Mutational analysis of a minibinder against a Prevotella HepT-like protein

Target, a HepT-like ribonuclease domain-containing protein from unclassified Prevotella (possibly a single domain): MREHSRDHGRLEDILKYAKNVEQIVNGITYEQFVDDIRIYYSVMKNIEVIGEAANMLTRHFRETHTELPWRLIVSMRNVLVHGYAQVSDADLWQTATNDILPLREQVQRYLSDIDWEQWAQGENPYTEIDNAVYKQAIESARRMKAKGYAVEDIVEITGLTNEEIERL

Starting minibinder, 66 residues: MRRRRRKFSKPIRRFVRRAVYLADAAASADPGGPDEIREYLEIAKERMTPEEYDELRREYDRRRAQ

Modelled complex:
Amino acid sequence: MREHSRDHGRLEDILKYAKNVEQIVNGITYEQFVDDIRIYYSVMKNIEVIGEAANMLTRHFRETHTELPWRLIVSMRNVLVHGYAQVSDADLWQTATNDILPLREQVQRYLSDIDWEQWAQGENPYTEIDNAVYKQAIESARRMKAKGYAVEDIVEITGLTNEEIERL
Amino acid sequence: MRRRRRKFSKPIRRFVRRAVYLADAAASADPGGPDEIREYLEIAKERMTPEEYDELRREYDRRRAQ
């Protein structure tokens, strides 16, 4: 029941990260992208957290909103961030410049079109599974935060958003 | 019977093709790592046009034959 209420915030975070990618690559060339490690890794990081936020959507949301290939989006983190050594700089660039836009547009449509009050109150047939995944991520983040880990490291390990970690 | 899967929109089909290519490259570079390519090919077969899937499959087969 309450797991559905988190889907709205997950989509808002995906929208934010997708907009970050678009903003970062706007007006730069491929050479600028590959030659500036800050730009390169900022794009990679935003794509990584898109995948983590998508992974934290409820199973019910993903099964009922199939305009996006959620399974591929969730896995994109591992393919782009950890896929060594033959995932090229050009592939990352094409993902950032061509693929993020239609993702952002569809996420914006979900945010605009879904009645989030009604969705939050609806029954979740996967409540136990979704709740266990989220509870484990929250518990891990609390332990890491108490030990002084940087928020970026907590995001990478747990899949939670910056905002969720800051609230703990 | 109730479950119908429309094809993805054209921009999303383009992303799926790239995602399959990237997953194949990652699997080839790290044979001991996760290999999700079969699942990606299943999604592509279901949600892309037959012509797009056939082309994607031929490219995949060509890379693996090398």
């Amino acid at each position: 029941m309450r797991e559905h209420s988190r889907d709205h915030g997950r989509l808002e975070d995906i929208l934010k990260y997708a907009k970050n990618v678009e903003q970062i690559v706007n007006g730069i060339t491929y050479e600028q992208f590959v030659d500036d490690i800050r730009i390169y890794y900022s794009v990679m990081k935003n794509i990584e957290v898109i995948g983590e936020a998508a992974n934290m959507l409820t199973r019910h949301f993903r099964e009922t909103h199939t305009e996006l290939p959620w399974r591929l989006i969730v896995s994109m983190r591992n393919v782009l961030v950890h896929g060594y050594a033959q995932v090229s700089d050009a592939d990352l660039w094409q993902t950032a410049t061509n693929d993020i836009l239609p993702l952002r547009e569809q996420v914006q449509r979900y945010l605009s079109d879904i009645d989030w009050e009604q969705w939050a109150q609806g029954e979740n047939p996967y409540t136990e599974i979704d709740n266990a995944v989220y509870k484990q991520a929250i518990e891990s983040a609390r332990r890491m935060k108490a030990k002084g880990y940087a928020v970026e490291d907590i995001v990478e390990i747990t899949g939670l958003t910056n905002e969720e970690i800051e609230r703990l | 019977m109730r479950r119908r899967r429309r094809k993805f929109s054209k921009p999303i089909r383009r992303f799926v093709r790239r995602a399959v290519y990237l997953a194949d490259a990652a699997a080839s570079a790290d044979p001991g790592g996760p290999d999700e390519i079969r699942e990606y090919l299943e999604i592509a077969k279901e949600r892309m046009t037959p012509e797009e899937y056939d082309e994607l499959r031929r490219e995949y087969d060509r890379r693996r034959a090398q």

The site on the target was mainly helical. A loop from Thr66 to Pro69 led into a helix bearing Arg71, Ser75 and the nonpolar Leu72, Ile73, Met76 and Val79. Nearby lay Gln86, Val87 and a helical stretch that included Asp91, Gln94, Thr95, Asp99, Pro102 and Leu103. The starting binder met this surface with its first two helices and the loop preceding them.

All structures and effects described here were computed, and none was measured experimentally. Each trial was made on the running best, initially the starting design, and compared with it.

1. The mutation p.Val16Ile altered a residue of binder helix 1 that rested against target Pro69 and Leu72. The predicted effect was negative, and valine was kept. Isoleucine touched the same residues, so its extra carbon found no new partner and may have crowded a space that valine already filled.

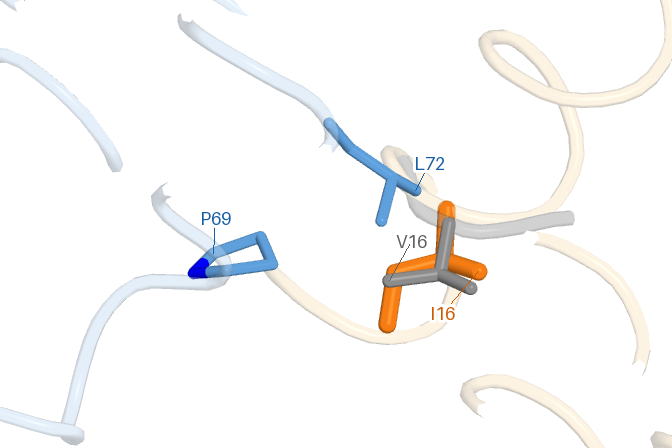
Binder mutation p.Val16Ile beside target Pro69 and Leu72, with the old side chain in gray, the new one in orange and target residues in blue. Only one of the repeated predictions is pictured each time, with dashes for its possible hydrogen bonds; a bond that most other predictions lack is treated as absent in the text.

2. In p.Ala23Ile, the residue replaced was a helix 1 alanine that only grazed target Val79. This variant was expected to be a weaker binder and was set aside. Ile23 reached target Leu72, Ser75 and Val79, but binder Ala29 lost its contact with target Gln86. The stiff, β-branched side chain may have gained local packing at the expense of how the rest of the helix sat.

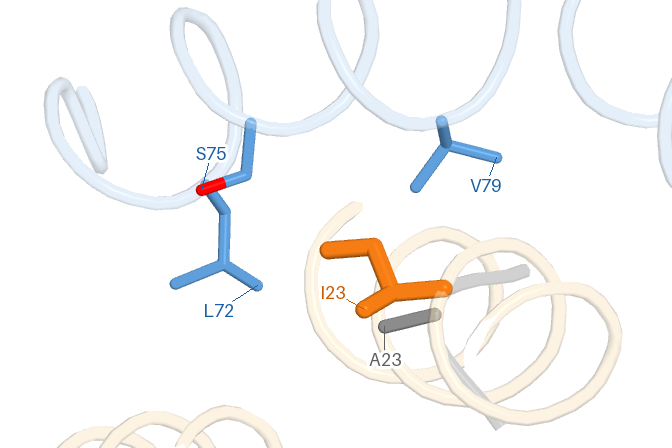
Binder mutation p.Ala23Ile with target Leu72, Ser75 and Val79, the old binder superimposed on the new pose.

3. This trial combined p.Phe8Ala, p.Phe15Met and p.Leu22Ile. Binder Phe8, in the loop, lay against target Glu67, Leu68 and Pro69. On helix 1, Phe15 touched target Pro69, Ile73, Met76 and Asp99, and Leu22 touched target Val87 and Asp91. The predicted effect was strongly negative, and the set was dropped. The variant could not be placed reliably on the target. Removing the ring that covered the target loop was one plausible cause, but the trial did not separate the mutations.

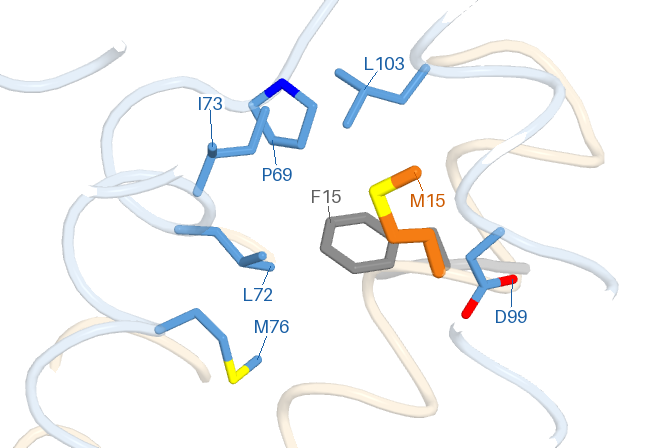
Binder mutation p.Phe15Met among target Pro69, Leu72, Ile73, Met76, Asp99 and Leu103.

4. The mutations p.Phe8Tyr, p.Phe15Tyr and p.Ala26Asp were made together. The two binder phenylalanines both met target Pro69 and nearby residues, while Ala26 on helix 1 lay just within reach of target Gly83. A much weaker binder was expected, so the starting design stood. No dependable binding pose emerged. Each mutation added a hydroxyl or a carboxylate at the interface, and burying any of these without a polar partner could have been costly.

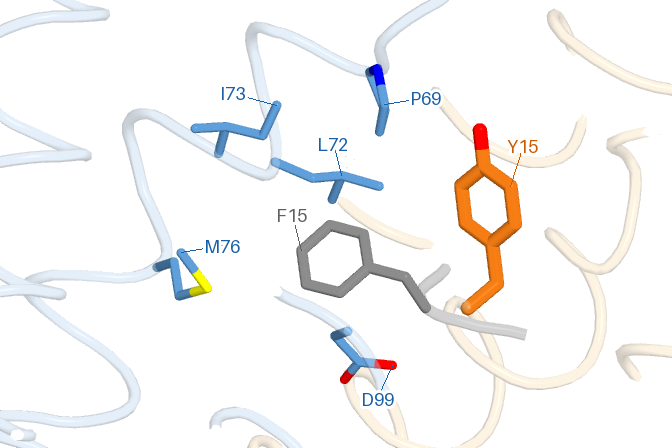
Binder mutation p.Phe15Tyr, overlaid on the earlier pose, with target Pro69, Leu72, Ile73, Met76 and Asp99.

5. With p.Arg47Leu, the change fell on a helix 2 arginine that hydrogen-bonded to the backbone of target Thr66. Its predicted effect was strongly negative, and arginine was retained. The position of the binder became uncertain. A leucine side chain cannot donate a hydrogen bond, which suggested that this polar link helped to fix helix 2 against the target loop.

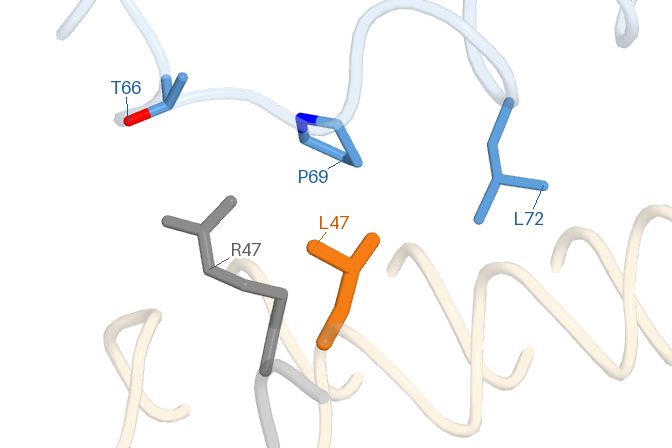
Binder mutation p.Arg47Leu near target Thr66, Pro69 and Leu72.

6. The single mutation p.Phe15Asn replaced the ring that sat among target Pro69, Ile73, Met76 and Asp99. The variant was expected to bind much more weakly and was discarded. It had no well-defined pose. Asparagine is short and polar, and it probably could neither fill this largely nonpolar patch nor make up for the water it would have to shed there.

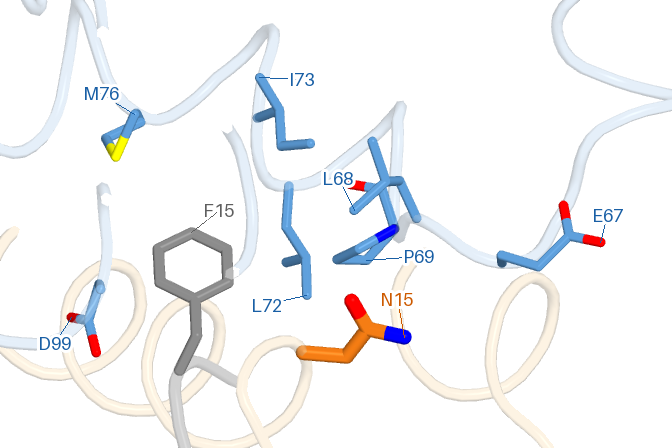
Binder mutation p.Phe15Asn, overlaid on the earlier pose, with target residues including Pro69, Ile73, Met76 and Asp99.

7. Three charged binder residues were changed by p.Arg18Phe, p.Glu39Gln and p.Arg47Lys. Arg18 on helix 1 had a hydrogen bond to target Gln94 and a salt bridge with target Asp99. On helix 2, Glu39 paired with target Arg71, and Arg47 bonded to the target's Thr66 backbone. Together the mutations had a strongly negative predicted effect and were not kept. No reliable complex was obtained. Neither phenylalanine nor glutamine can form a salt bridge, and lysine has less reach than arginine, so several polar links may have failed at once.

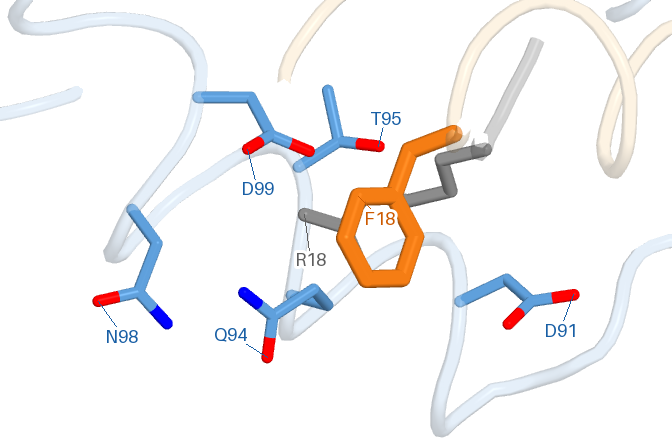
Binder mutation p.Arg18Phe facing target Asp91, Gln94, Thr95, Asn98 and Asp99.

8. Here p.Leu22Ile was tested alone, at the helix 1 position that touched target Val87 and Asp91. The predicted effect was strongly positive, and the variant became the running best. Ile22 kept both contacts and added target Met76, while binder Ala26 settled against target Gly83. Binder Phe15, Val16 and Ala29 lost contact with target Met76, Leu72 and Gln86, respectively. As the two side chains are isomers, the gain probably came from shape, with branching nearer the backbone seating the helix better. This mutation alone was therefore unlikely to explain trial 3.

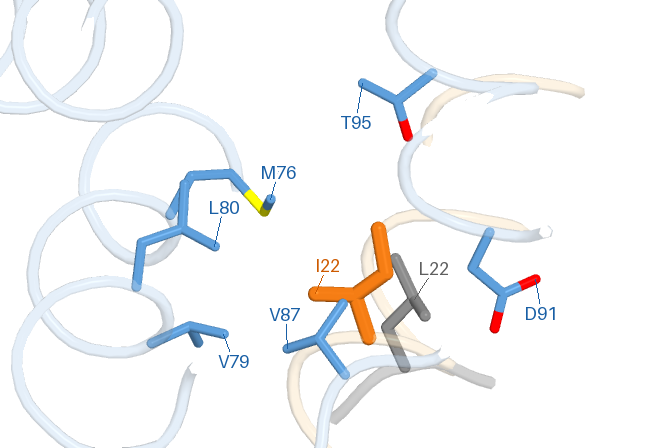
Binder mutation p.Leu22Ile among target Met76, Val79, Leu80, Val87, Asp91 and Thr95.

9. On the design now carrying Ile22, p.Ala23Leu enlarged the alanine that lightly brushed target Val79. The result was expected to be a much weaker binder, and the running best was unchanged. Without a trustworthy pose, there were no contacts to explain this. The larger side chain may have been hard to accommodate with the helix seated as it was in this particular design.

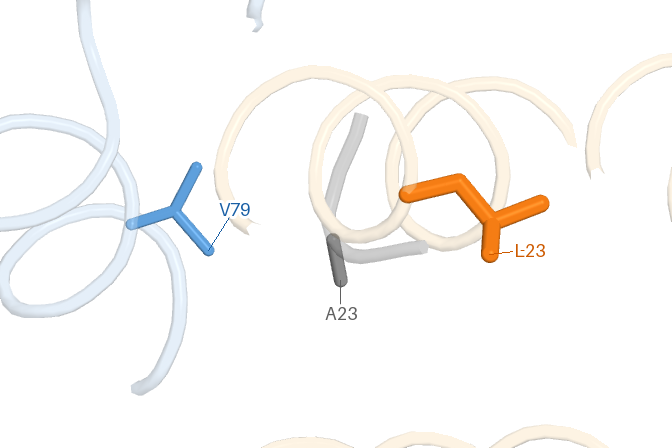
Binder mutation p.Ala23Leu, overlaid on the earlier pose, beside target Val79.

10. The mutation p.Phe8Arg changed the loop residue that covered target Glu67, Leu68 and Pro69. A strongly negative effect was predicted, and phenylalanine stayed. The binder could not be positioned with confidence. Although arginine could in principle pair with target Glu67, a flat, nonpolar ring appeared better suited to the neighboring leucine and proline.

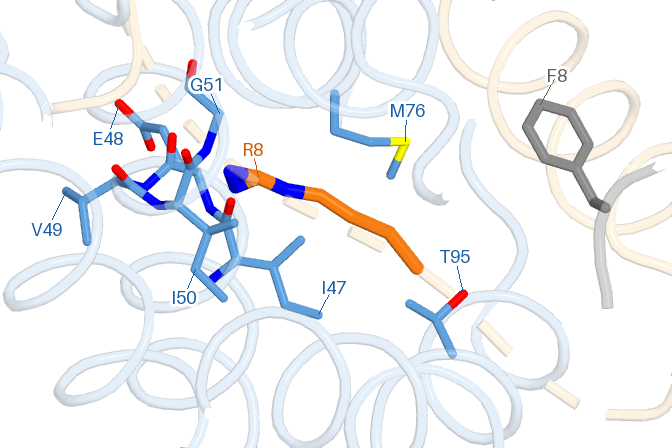
Binder mutation p.Phe8Arg, overlaid on the earlier pose, with target Ile47 to Gly51, Met76 and Thr95.

11. In p.Ala26Gly, a methyl group was removed from a residue that now rested on target Val79 and Gly83. Binding was expected to be much weaker, and the mutation was dropped. No clear pose was found. Glycine probably gave up a snug contact and made helix 1 more flexible as well.

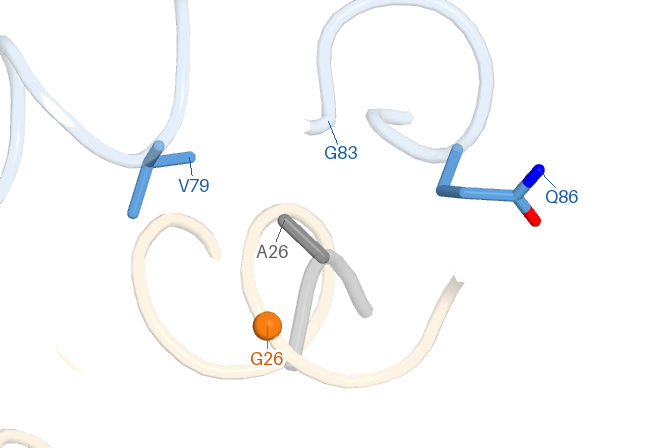
Binder mutation p.Ala26Gly, overlaid on the earlier pose, with target Val79, Gly83 and Gln86.

12. The arginine replaced in p.Arg18Gln touched target Asp91 and Gln94 and formed a salt bridge with target Asp99. The predicted effect was strongly negative, so Arg18 remained. Gln18 made no lasting contact, the binder shifted, and its Ala19 and Ala26 came away from target Leu72 and Val79, respectively. A long, positively charged side chain seemed to hold the helix in register along this acidic edge of the site.

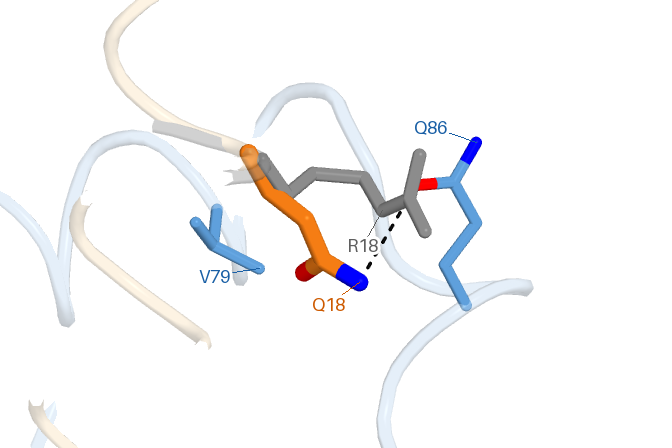
Binder mutation p.Arg18Gln with target Val79 and Gln86, the old binder superimposed on the new pose.

13. The mutation p.Arg5Phe lay in the binder's N-terminal loop, at a residue with no persistent target contact. The variant was expected to be a much weaker binder and was not carried forward. Phe5 also found no stable partner, yet the pose moved, separating binder Phe15, Ile22 and Tyr40 from target Ile73, Met76 and Arg71, respectively. Contacts at position 5 did not explain the movement.

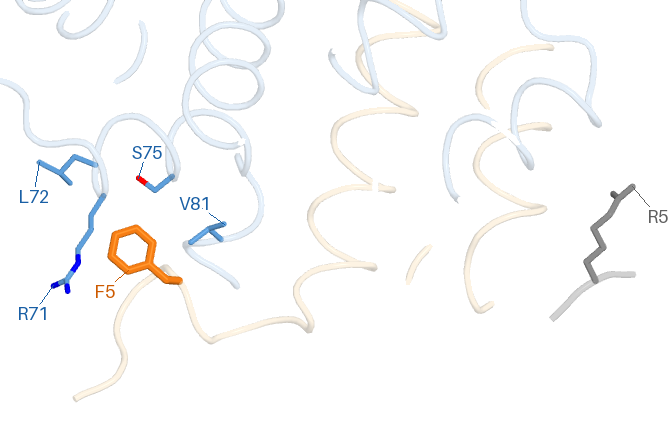
Binder mutation p.Arg5Phe with target Arg71, Leu72, Ser75 and Val81, the old binder superimposed on the new pose.

14. Next, p.Arg47Leu was applied to the Ile22 design, in which the arginine still bonded to the backbone of target Thr66. As in trial 5, the predicted effect was strongly negative, and the mutation was rejected. The pose was again unreliable, suggesting that better packing at position 22 could not stand in for this hydrogen bond.

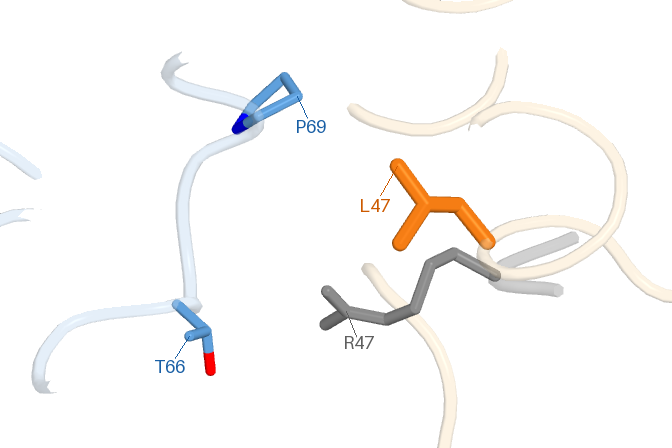
Binder mutation p.Arg47Leu beside target Thr66 and Pro69.

15. With p.Ala19Phe, an aromatic ring replaced a helix 1 methyl group that touched target Leu72. This variant was expected to be a stronger binder and became the running best. Phe19 spread across target Leu72, Ser75, Met76 and Val79. Binder Arg14 gained a salt bridge with target Asp99 and a hydrogen bond to the backbone of target Asn98, while contact with target Met76 passed from binder Ile22 to Phe15. The ring probably covered nonpolar surface that alanine had been too small to reach.

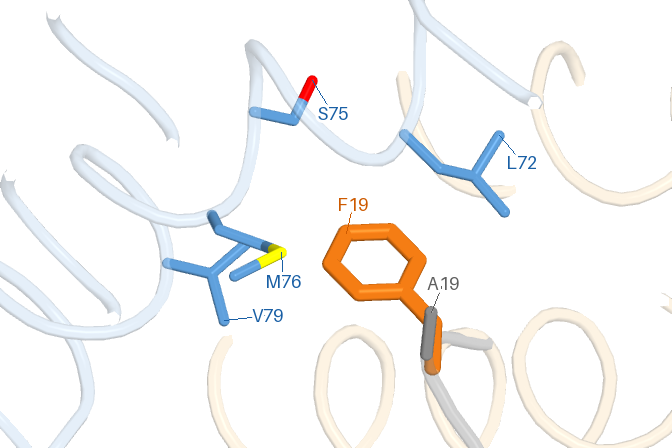
Binder mutation p.Ala19Phe against target Leu72, Ser75, Met76 and Val79.

16. This trial joined p.Arg18Tyr, p.Ile22Leu and p.Ile43Glu. Binder Arg18 lay along target Asp91, Gln94 and Thr95 and paired with Asp99. Binder Ile22 touched target Val87 and Asp91, and Ile43 on helix 2 leaned on target Arg71 and Leu72. The combination had a strongly negative predicted effect and was discarded. Tyr18 touched only target Gln94, Leu22 added target Leu92, and Glu43 exchanged the packing of isoleucine for a salt bridge with target Arg71. The new ion pair apparently did not offset the lost bridge, the lost packing and the reversal of trial 8, although their shares could not be separated.

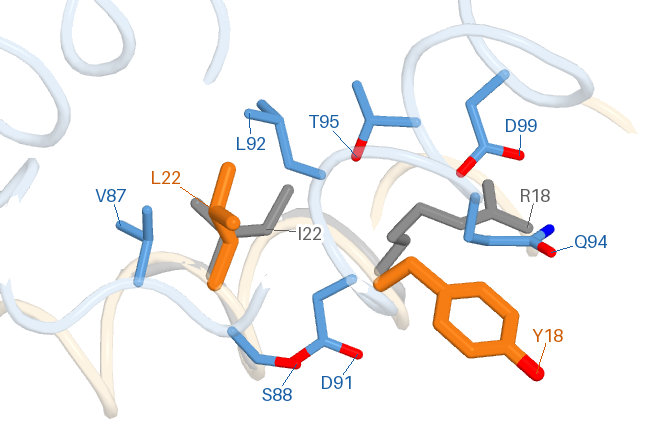
Binder mutations p.Ile22Leu and p.Arg18Tyr with target residues including Val87, Asp91, Leu92, Gln94 and Asp99, the old binder superimposed on the new pose.

17. The mutations p.Phe15Met, p.Ala23Leu and p.Pro34Glu were introduced together. Binder Phe15 contacted target Pro69, Ile73, Met76 and Asp99, Ala23 scarcely reached target Val79, and Pro34 on helix 2 had no regular target partner. The predicted effect was positive, and all three entered the running best. Met15 lay against target Pro69, Asp99 and Leu103, and Leu23 against target Leu72, Ser75 and Met76, while Glu34 made no stable contact. Binder Phe19 gained target Ile73 and Thr95, and Ile22 regained target Met76. Binder Arg14 lost its polar links, and Val16 left target Leu72.

Met15 and Leu23 had each appeared in a poorly rated variant with Ala19 (trials 3 and 9). One possible reading was that flexible methionine let Phe19 move toward target Ile73, leaving room for Leu23. No mutation could be credited individually, however, and replacing the proline may also have affected helix 2.

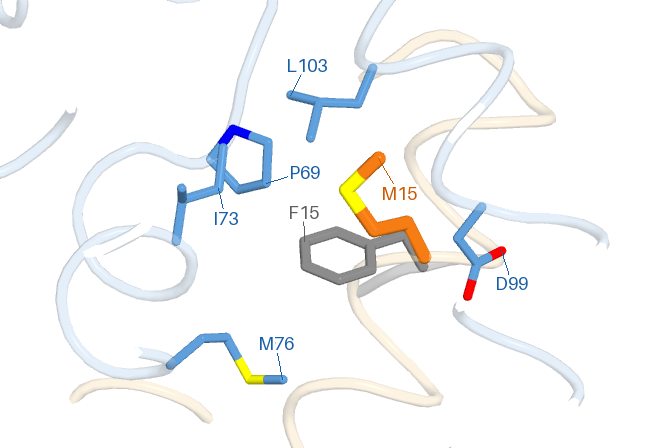
Binder mutation p.Phe15Met among target Pro69, Ile73, Met76, Asp99 and Leu103.

18. The mutation p.Arg57Lys affected a helix 3 residue that had no consistent contact with the target. The predicted effect was about neutral, and the running best was retained. Lys57 likewise found no partner, and a swap that preserved charge away from the interface probably disturbed little.

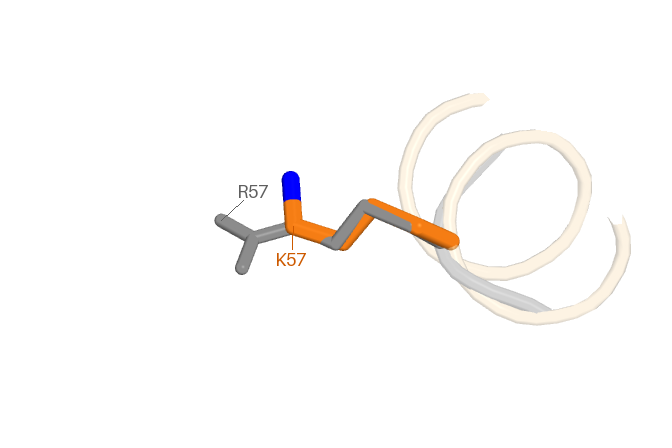
Binder mutation p.Arg57Lys, with no target residue near enough to be drawn.

The best design overall came from trial 17 and carried p.Phe15Met, p.Ala19Phe, p.Leu22Ile, p.Ala23Leu and p.Pro34Glu. Its interface was modelled with confidence, and it was expected to be a much stronger binder than the starting design.

Final minibinder: MRRRRRKFSKPIRRMVRRFVYILDAAASADPGGEDEIREYLEIAKERMTPEEYDELRREYDRRRAQ

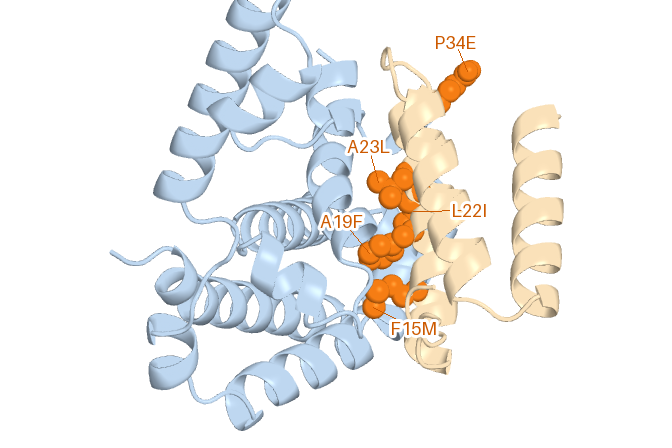
The whole final complex, with the target in pale blue, the binder in pale orange and side chains that differ from the start as orange spheres.

Taken together, the predictions favored a closely fitted nonpolar face on binder helix 1, laid over target Leu72, Ile73, Met76 and Val87. The clearest individual gains were β-branched Ile22 and aromatic Phe19. Position 15 suited a sizeable nonpolar side chain, but Met15 and Leu23 were favored only together, alongside Phe19 and Glu34. Valine was preferred at 16, alanine at 26 and phenylalanine at 8, over the target loop. Binder Pro11, Ile12 and Tyr40 also supplied packing but were never varied.

Around this core, the predictions favored long polar side chains: binder Arg18 paired with target Asp99, and binder Arg47 bonded to the backbone of target Thr66. The final model also had salt bridges from binder Glu39 and Arg63 to target Arg71 and Asp91, respectively, though neither was tested alone. The predictions argued against charge at position 8, a small polar residue at 15, glycine at 26, bulk at 23 without accompanying changes, and the tested replacements of Arg5, Arg18 and Arg47. With less certainty, they also disfavored trading the packing of binder Ile43 for another salt bridge.